Q: How does a binder grip a surface where hydrophobic side chains lie among charged groups and exposed backbone? The target is a putative dynein-associated protein from Trypanosomatidae, possibly one domain of it, and the binder is a nanobody.

Target: MNKANPSAAEREAHLQNVEDTLNRIAHHEGVLGYFIMEPQKGKLLSFAGFRGSSREAHRYADTLKGFIDLTTSTVRTIDWKDEMTFLRISCDAVDILVAPDANKEYTMVVVQTVKGRCA

Starting nanobody: EVQLVESGGGVVQPGGSLRLSCAASGFSISRYNMYWYRQAAGIERELIASIDVFDVKNYVDSVKGRFTISRDNSENTMYLQMNSLRAEDTGLYYCTAQEWSLRYDDDDDDPEYWGQGTLVTVSS

Modelled complex:
């Protein structure tokens, strides 16, 4: 989707949709933290949880950036018409959920305990 | 000018209750993740409760079930309801605020604001 020159109303509506999506996800049980990163440079834009630790949120964002890029590239290499829309990394203690937004302006990342998986 | 002012601390018997307030000025708490910290004598400050911009609440195990964090955006004030107080709850209680923004900008530090603290003493 081309995002060049959106109106102020269109941008506000998109930001509200991103926040509504995060609101729904953030209320899932077991969420340790979540953050939004800018997908091109991987800059952390905002976070919550992680016991309030900016350092912990940045650690996740910085570590995940290269892997998210590789995953995106891998999907496009397999089928140039396709794109990665959701990535789940399941670990012994946590799941890491990665969801690019529909407009590709943000990537949402959620870290939750394995006990927080939807039952 | 940005300020956070804690109030509601005091002396209470074990099993008693207190309600702490954190009144903010200079910014809207609706755009901030808000936290309560506690510092007992000789111990580093510890996070005890948080409420994010989506009203998701988290507590450390030692206060879970006894403390309730909440906020009133129209009064620009966060609260900590403390029930079933114990001697180990004695300490200085601080509130903090951390900005939530989806705006991309070159300034990547969100300011962290702190109050002066309010003293809670739980004694027989």

A: It has to cover the nonpolar parts of these helices and strands while giving partners to polar groups that lose their water. Every structure and binding effect described here is computed, not measured. Numbering runs sequentially along each chain and follows no antibody scheme.

Q: In the binder's CDR3, Leu102 touches target Leu15, Val18, Glu19, Ile36 and Tyr106, with a backbone hydrogen bond to that tyrosine. What does p.Leu102Val do?

A: Predicted affinity decreases sharply from the start, and no reliable bound arrangement emerges. Valine is shorter and branches nearer the backbone, so it probably fits this largely hydrophobic patch poorly.

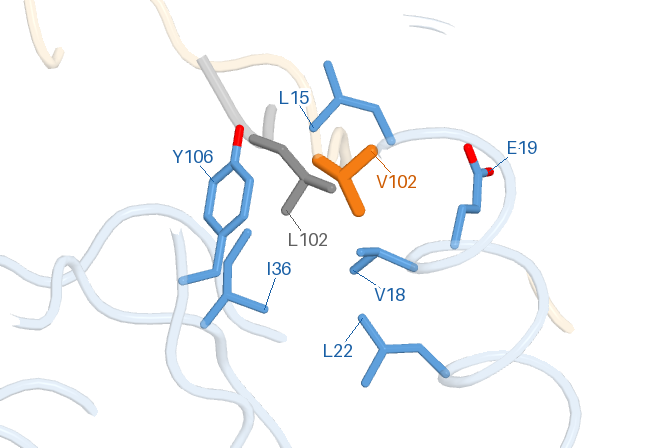
The p.Leu102Val site, with the old side chain gray, the new one orange, and target residues including Leu15, Ile36 and Tyr106 blue. In every panel, a dashed line is a polar contact in that particular model; a bond that most other predictions lack is treated as absent in the text.

Q: Binder Tyr104, in the same loop, rests against target Glu38, Lys43 and Leu45. How does p.Tyr104Arg fare?

A: Predicted binding is improved, making this the best design so far. Arginine only grazes target Leu45, and binder Trp100 loses contact with target Ile36. The contacts do not explain the gain, though the aromatic ring may be awkward here.

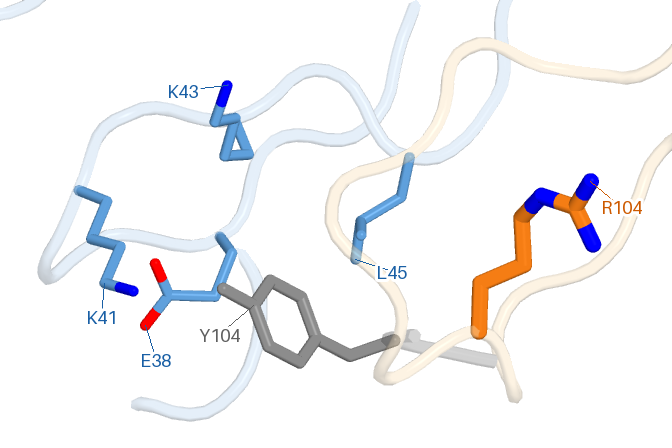
Mutation p.Tyr104Arg beside target Glu38, Lys41, Lys43 and Leu45.

Q: With Arg104 kept, what about p.Asn58Arg in CDR2, where asparagine has no consistent target partner?

A: Predicted affinity increases. Arginine lies against target Gly49, suggesting that its length bridges a gap to that loop. Binder Arg104 also settles onto target Leu45, while binder Leu102 loses its contacts with target Val18 and Glu19 and its backbone bond to Tyr106. The best design so far now carries both arginines and becomes the basis for comparison.

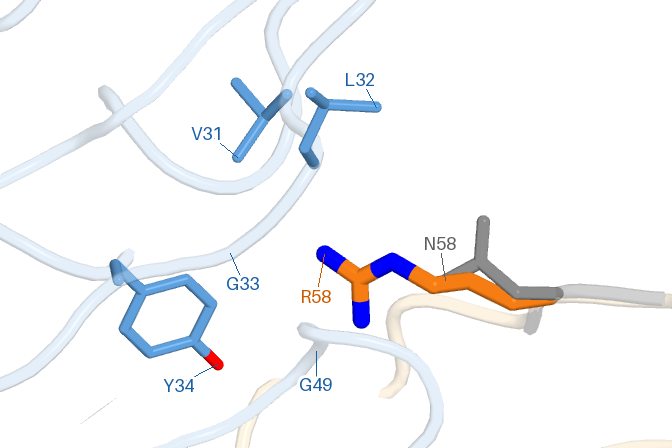
Mutation p.Asn58Arg with target Val31 through Tyr34 and Gly49.

Q: Arg103 in CDR3 forms a salt bridge with target Glu12 but sits near the like charge of target Arg11. What follows from p.Arg103Lys?

A: Predicted binding is essentially unchanged, and arginine stays. Lysine merely brushes target Leu45. Losing the attraction and the repulsion together may roughly cancel out.

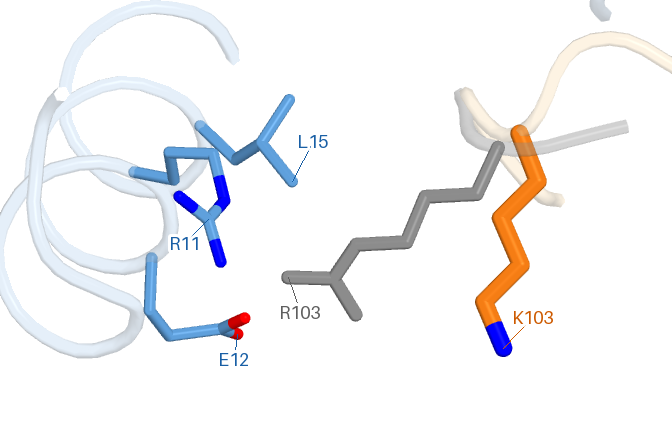
Mutation p.Arg103Lys near target Arg11, Glu12 and Leu15.

Q: Binder Leu102 now contacts target Leu15, Ile36 and Tyr106. What happens with p.Leu102Phe?

A: The predicted effect is strongly negative, leaving the binder's placement uncertain. Since smaller valine and larger phenylalanine both fare badly, the patch seems to select for leucine's shape as well as its hydrophobicity.

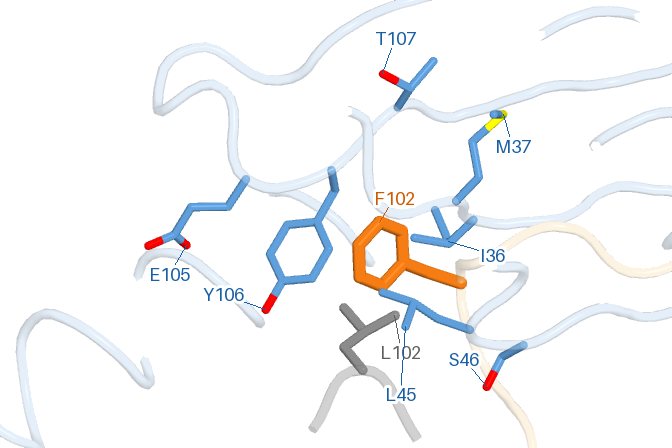
Mutation p.Leu102Phe overlaid on the earlier design's pose, among target residues including Ile36, Leu45 and Tyr106.

Q: In CDR2, Asp52 hydrogen-bonds to target Tyr34 and touches target Ala48. And p.Asp52Val?

A: Predicted binding is greatly reduced, with no dependable model of the complex. Valine's side chain cannot accept a hydrogen bond, so it may leave the tyrosine hydroxyl covered but unpartnered.

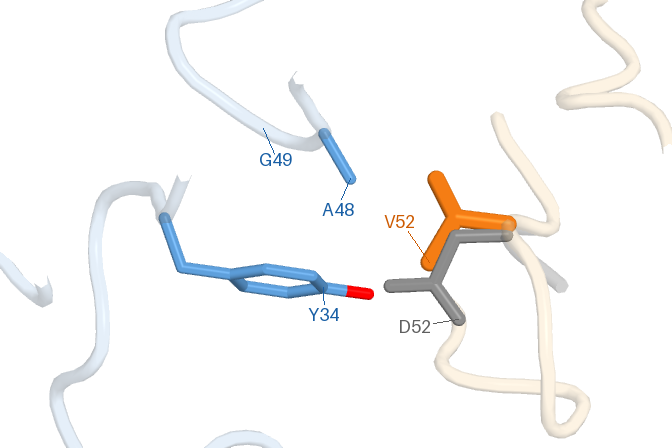
Mutation p.Asp52Val placed on the earlier design's pose, with target Tyr34, Ala48 and Gly49.

Q: Asp105 in CDR3 makes a backbone hydrogen bond to target Lys43. Does p.Asp105Glu matter?

A: Predicted affinity holds about level, so aspartate is retained. Glutamate makes the same bond, although binder Arg104 loses its packing against target Leu45. A contact made through the main chain can plausibly tolerate a longer side chain.

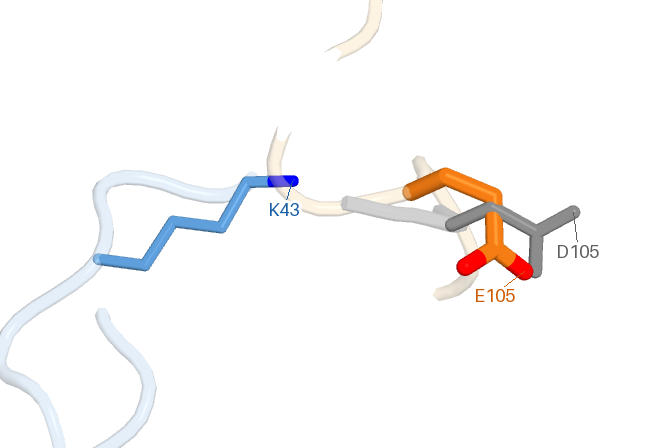
Mutation p.Asp105Glu next to target Lys43.

Q: Arg31 in CDR1 forms a salt bridge with target Glu19. How does the design with p.Arg31Asn compare?

A: There is a large decrease in predicted affinity, and the binder cannot be placed with confidence. Asparagine is polar but short and neutral, so it likely lacks both the reach and the charge to pair with this helix's glutamate.

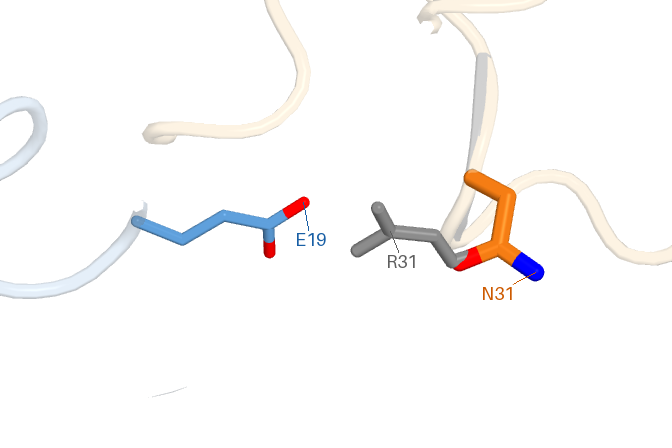
Mutation p.Arg31Asn superimposed on the earlier design's pose, with target Glu19.

Q: Back in CDR2, Arg58 lies against target Gly49. What does p.Arg58His give?

A: Predicted binding is reduced. Histidine finds no lasting target contact. Elsewhere, binder Leu102 regains target Glu19, and binder Arg104 stops packing against target Leu45. Like the original asparagine, histidine seems too short to reach the loop.

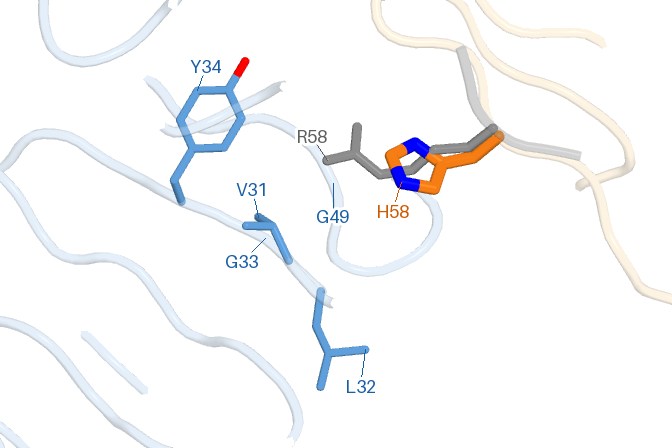
Mutation p.Arg58His with target Gly49 and Val31 through Tyr34.

Q: Tyr35 in CDR1 sits against target Gly52. What is the effect of p.Tyr35Arg?

A: Predicted affinity decreases steeply, and no trustworthy binding geometry appears. Glycine leaves its backbone accessible to a flat ring, and a flexible, charged arginine may be a poor substitute for that cover.

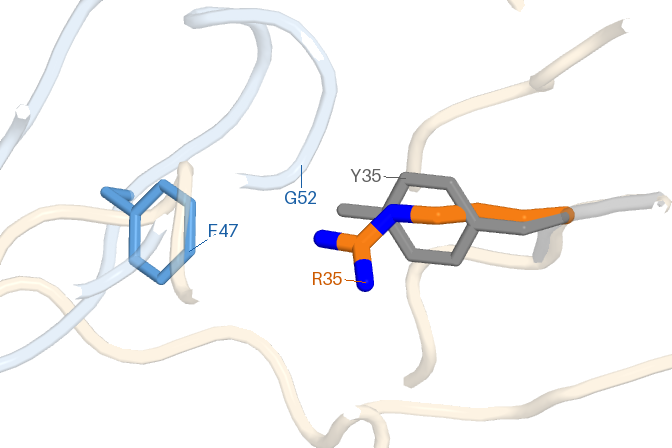
Mutation p.Tyr35Arg laid over the earlier design's pose, near target Phe47 and Gly52.

Q: Asp110 in CDR3 only skims target Phe47. How about p.Asp110Pro?

A: The predicted effect is large and negative, with the bound arrangement unresolved. So faint a contact hardly explains this. Proline restricts the backbone and removes its amide hydrogen, which might distort the loop that presents the other CDR3 residues.

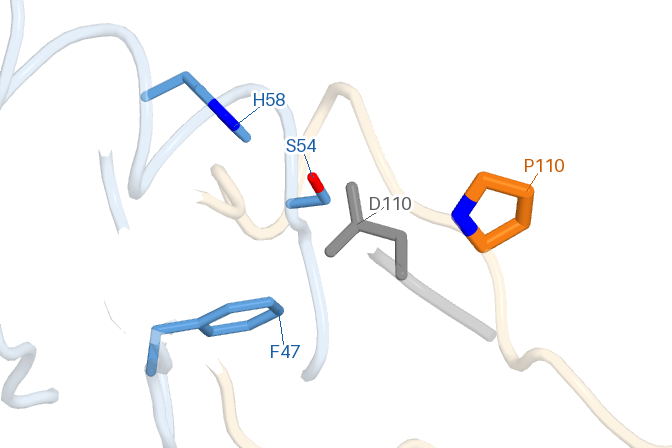
Mutation p.Asp110Pro set on the earlier design's pose, with target Phe47, Ser54 and His58.

Q: Binder Arg104 leans on target Leu45 and hydrogen-bonds to its backbone. What comes of p.Arg104Pro?

A: Predicted binding is about the same, so the best design so far keeps arginine. Proline lightly touches target Leu45 and Tyr106. Binder Asp107 gains a salt bridge with target Lys43, while binder Leu102 loses target Leu15. These shifts may offset each other, and the earlier gain here may owe more to removing tyrosine than to adding charge.

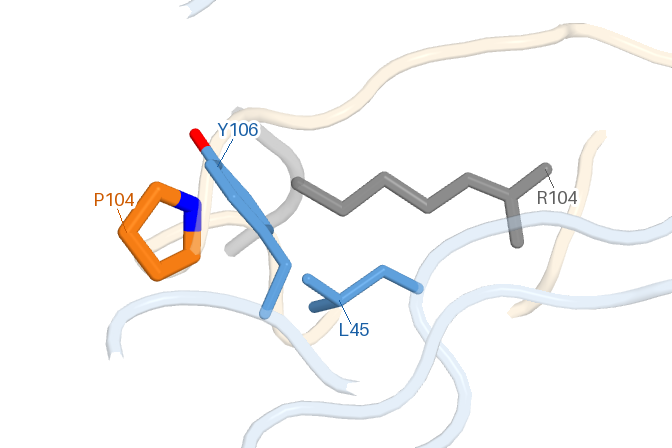
Mutation p.Arg104Pro with the old binder overlaid on the new pose, beside target Leu45 and Tyr106.

Q: Asn33 in CDR1 hydrogen-bonds to the backbone of target Phe47. Where does p.Asn33Gly stand?

A: The predicted effect is negative. Glycine makes no persistent contact, although binder Asp106 picks up packing against target Lys43. Leaving the strand's backbone without its side-chain partner is the likely cost.

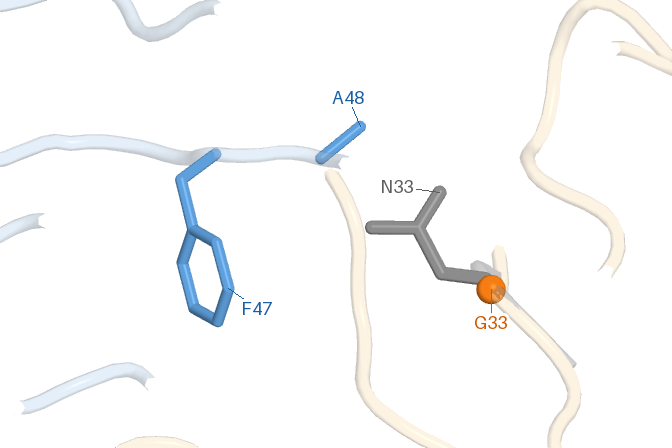
Mutation p.Asn33Gly beside target Phe47 and Ala48.

Q: What about p.Arg31Phe, replacing the binder arginine that pairs with target Glu19?

A: Predicted binding is severely reduced, and the complex has no convincing model. Neither a neutral polar residue nor a bulky aromatic one stands in for arginine, which points to the salt bridge as the important feature.

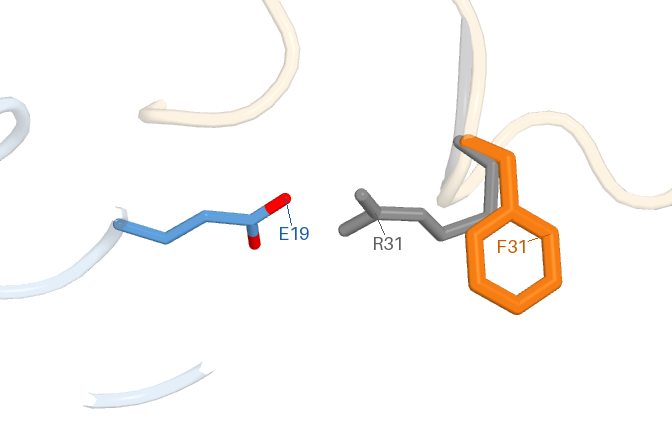
Mutation p.Arg31Phe mapped onto the earlier design's pose, with target Glu19.

Q: And p.Asn33Phe, at the binder asparagine that bonds to target Phe47's backbone?

A: Predicted affinity decreases greatly, with too uncertain a placement to assign contacts. Phenylalanine, like glycine, cannot supply that bond, and its ring probably adds crowding, which would explain the heavier penalty.

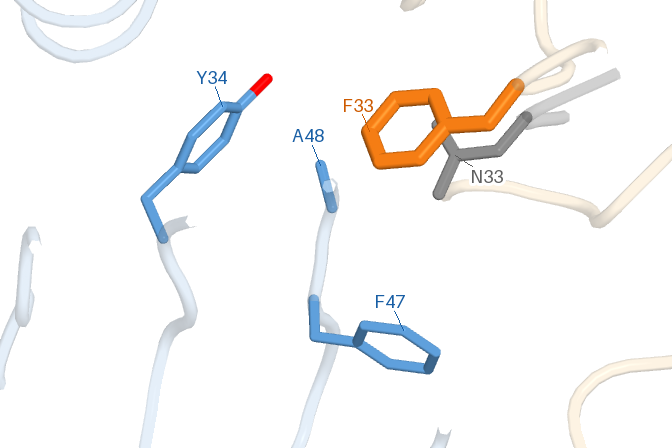
Mutation p.Asn33Phe among target Tyr34, Phe47 and Ala48.

Q: Trp100 in CDR3 hydrogen-bonds to target Glu19 and nestles among target Leu22, Tyr34, Ile36, Ser46 and Phe47. What does p.Trp100Leu do?

A: Predicted binding is much reduced, and no credible bound structure results. Tryptophan spans helix and strands with a broad ring system that also donates a hydrogen bond. Leucine offers neither that breadth nor the donor, and either loss could be responsible.

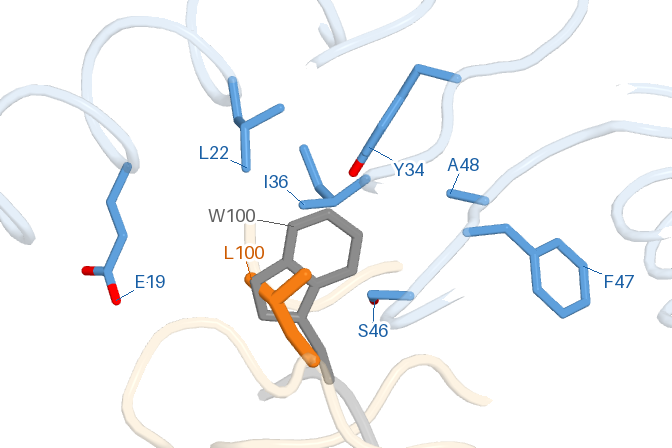
Mutation p.Trp100Leu amid target residues including Glu19, Leu22, Tyr34 and Phe47.

Q: Which design ranks highest overall?

A: The one carrying p.Asn58Arg/p.Tyr104Arg. Its predicted binding is greatly improved over the start, and its interface is modelled with moderate confidence.

Its sequence is: EVQLVESGGGVVQPGGSLRLSCAASGFSISRYNMYWYRQAAGIERELIASIDVFDVKRYVDSVKGRFTISRDNSENTMYLQMNSLRAEDTGLYYCTAQEWSLRRDDDDDDPEYWGQGTLVTVSS

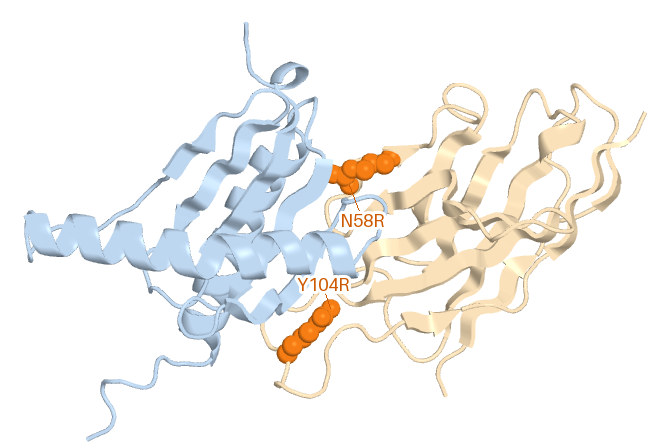
The whole final complex, with the target pale blue, the binder pale orange, and the side chains changed by p.Asn58Arg/p.Tyr104Arg as orange spheres.

Q: What does this target want from a binder?

A: The predictions favor a closely fitted hydrophobic center, with the binder's broad Trp100 and branched Leu102 lying between the target's helix and strands. Around it they favor matched polar partners: positive Arg31 for target Glu19, compact Asn33 for the backbone of target Phe47, and the acceptor Asp52 for target Tyr34. Along the target's loop, they prefer the binder's aromatic Tyr35 against Gly52 and its long Arg58 against Gly49. Binder Phe54 also covers the helix, though no variant probes its contribution.

There is more latitude at binder positions 103 to 105, where lysine, proline and glutamate, respectively, are each tolerated. The predictions argue against resizing binder Leu102, shrinking Trp100, removing those polar partners or shortening Arg58, and against arginine at 35, tyrosine at 104 or proline at 110.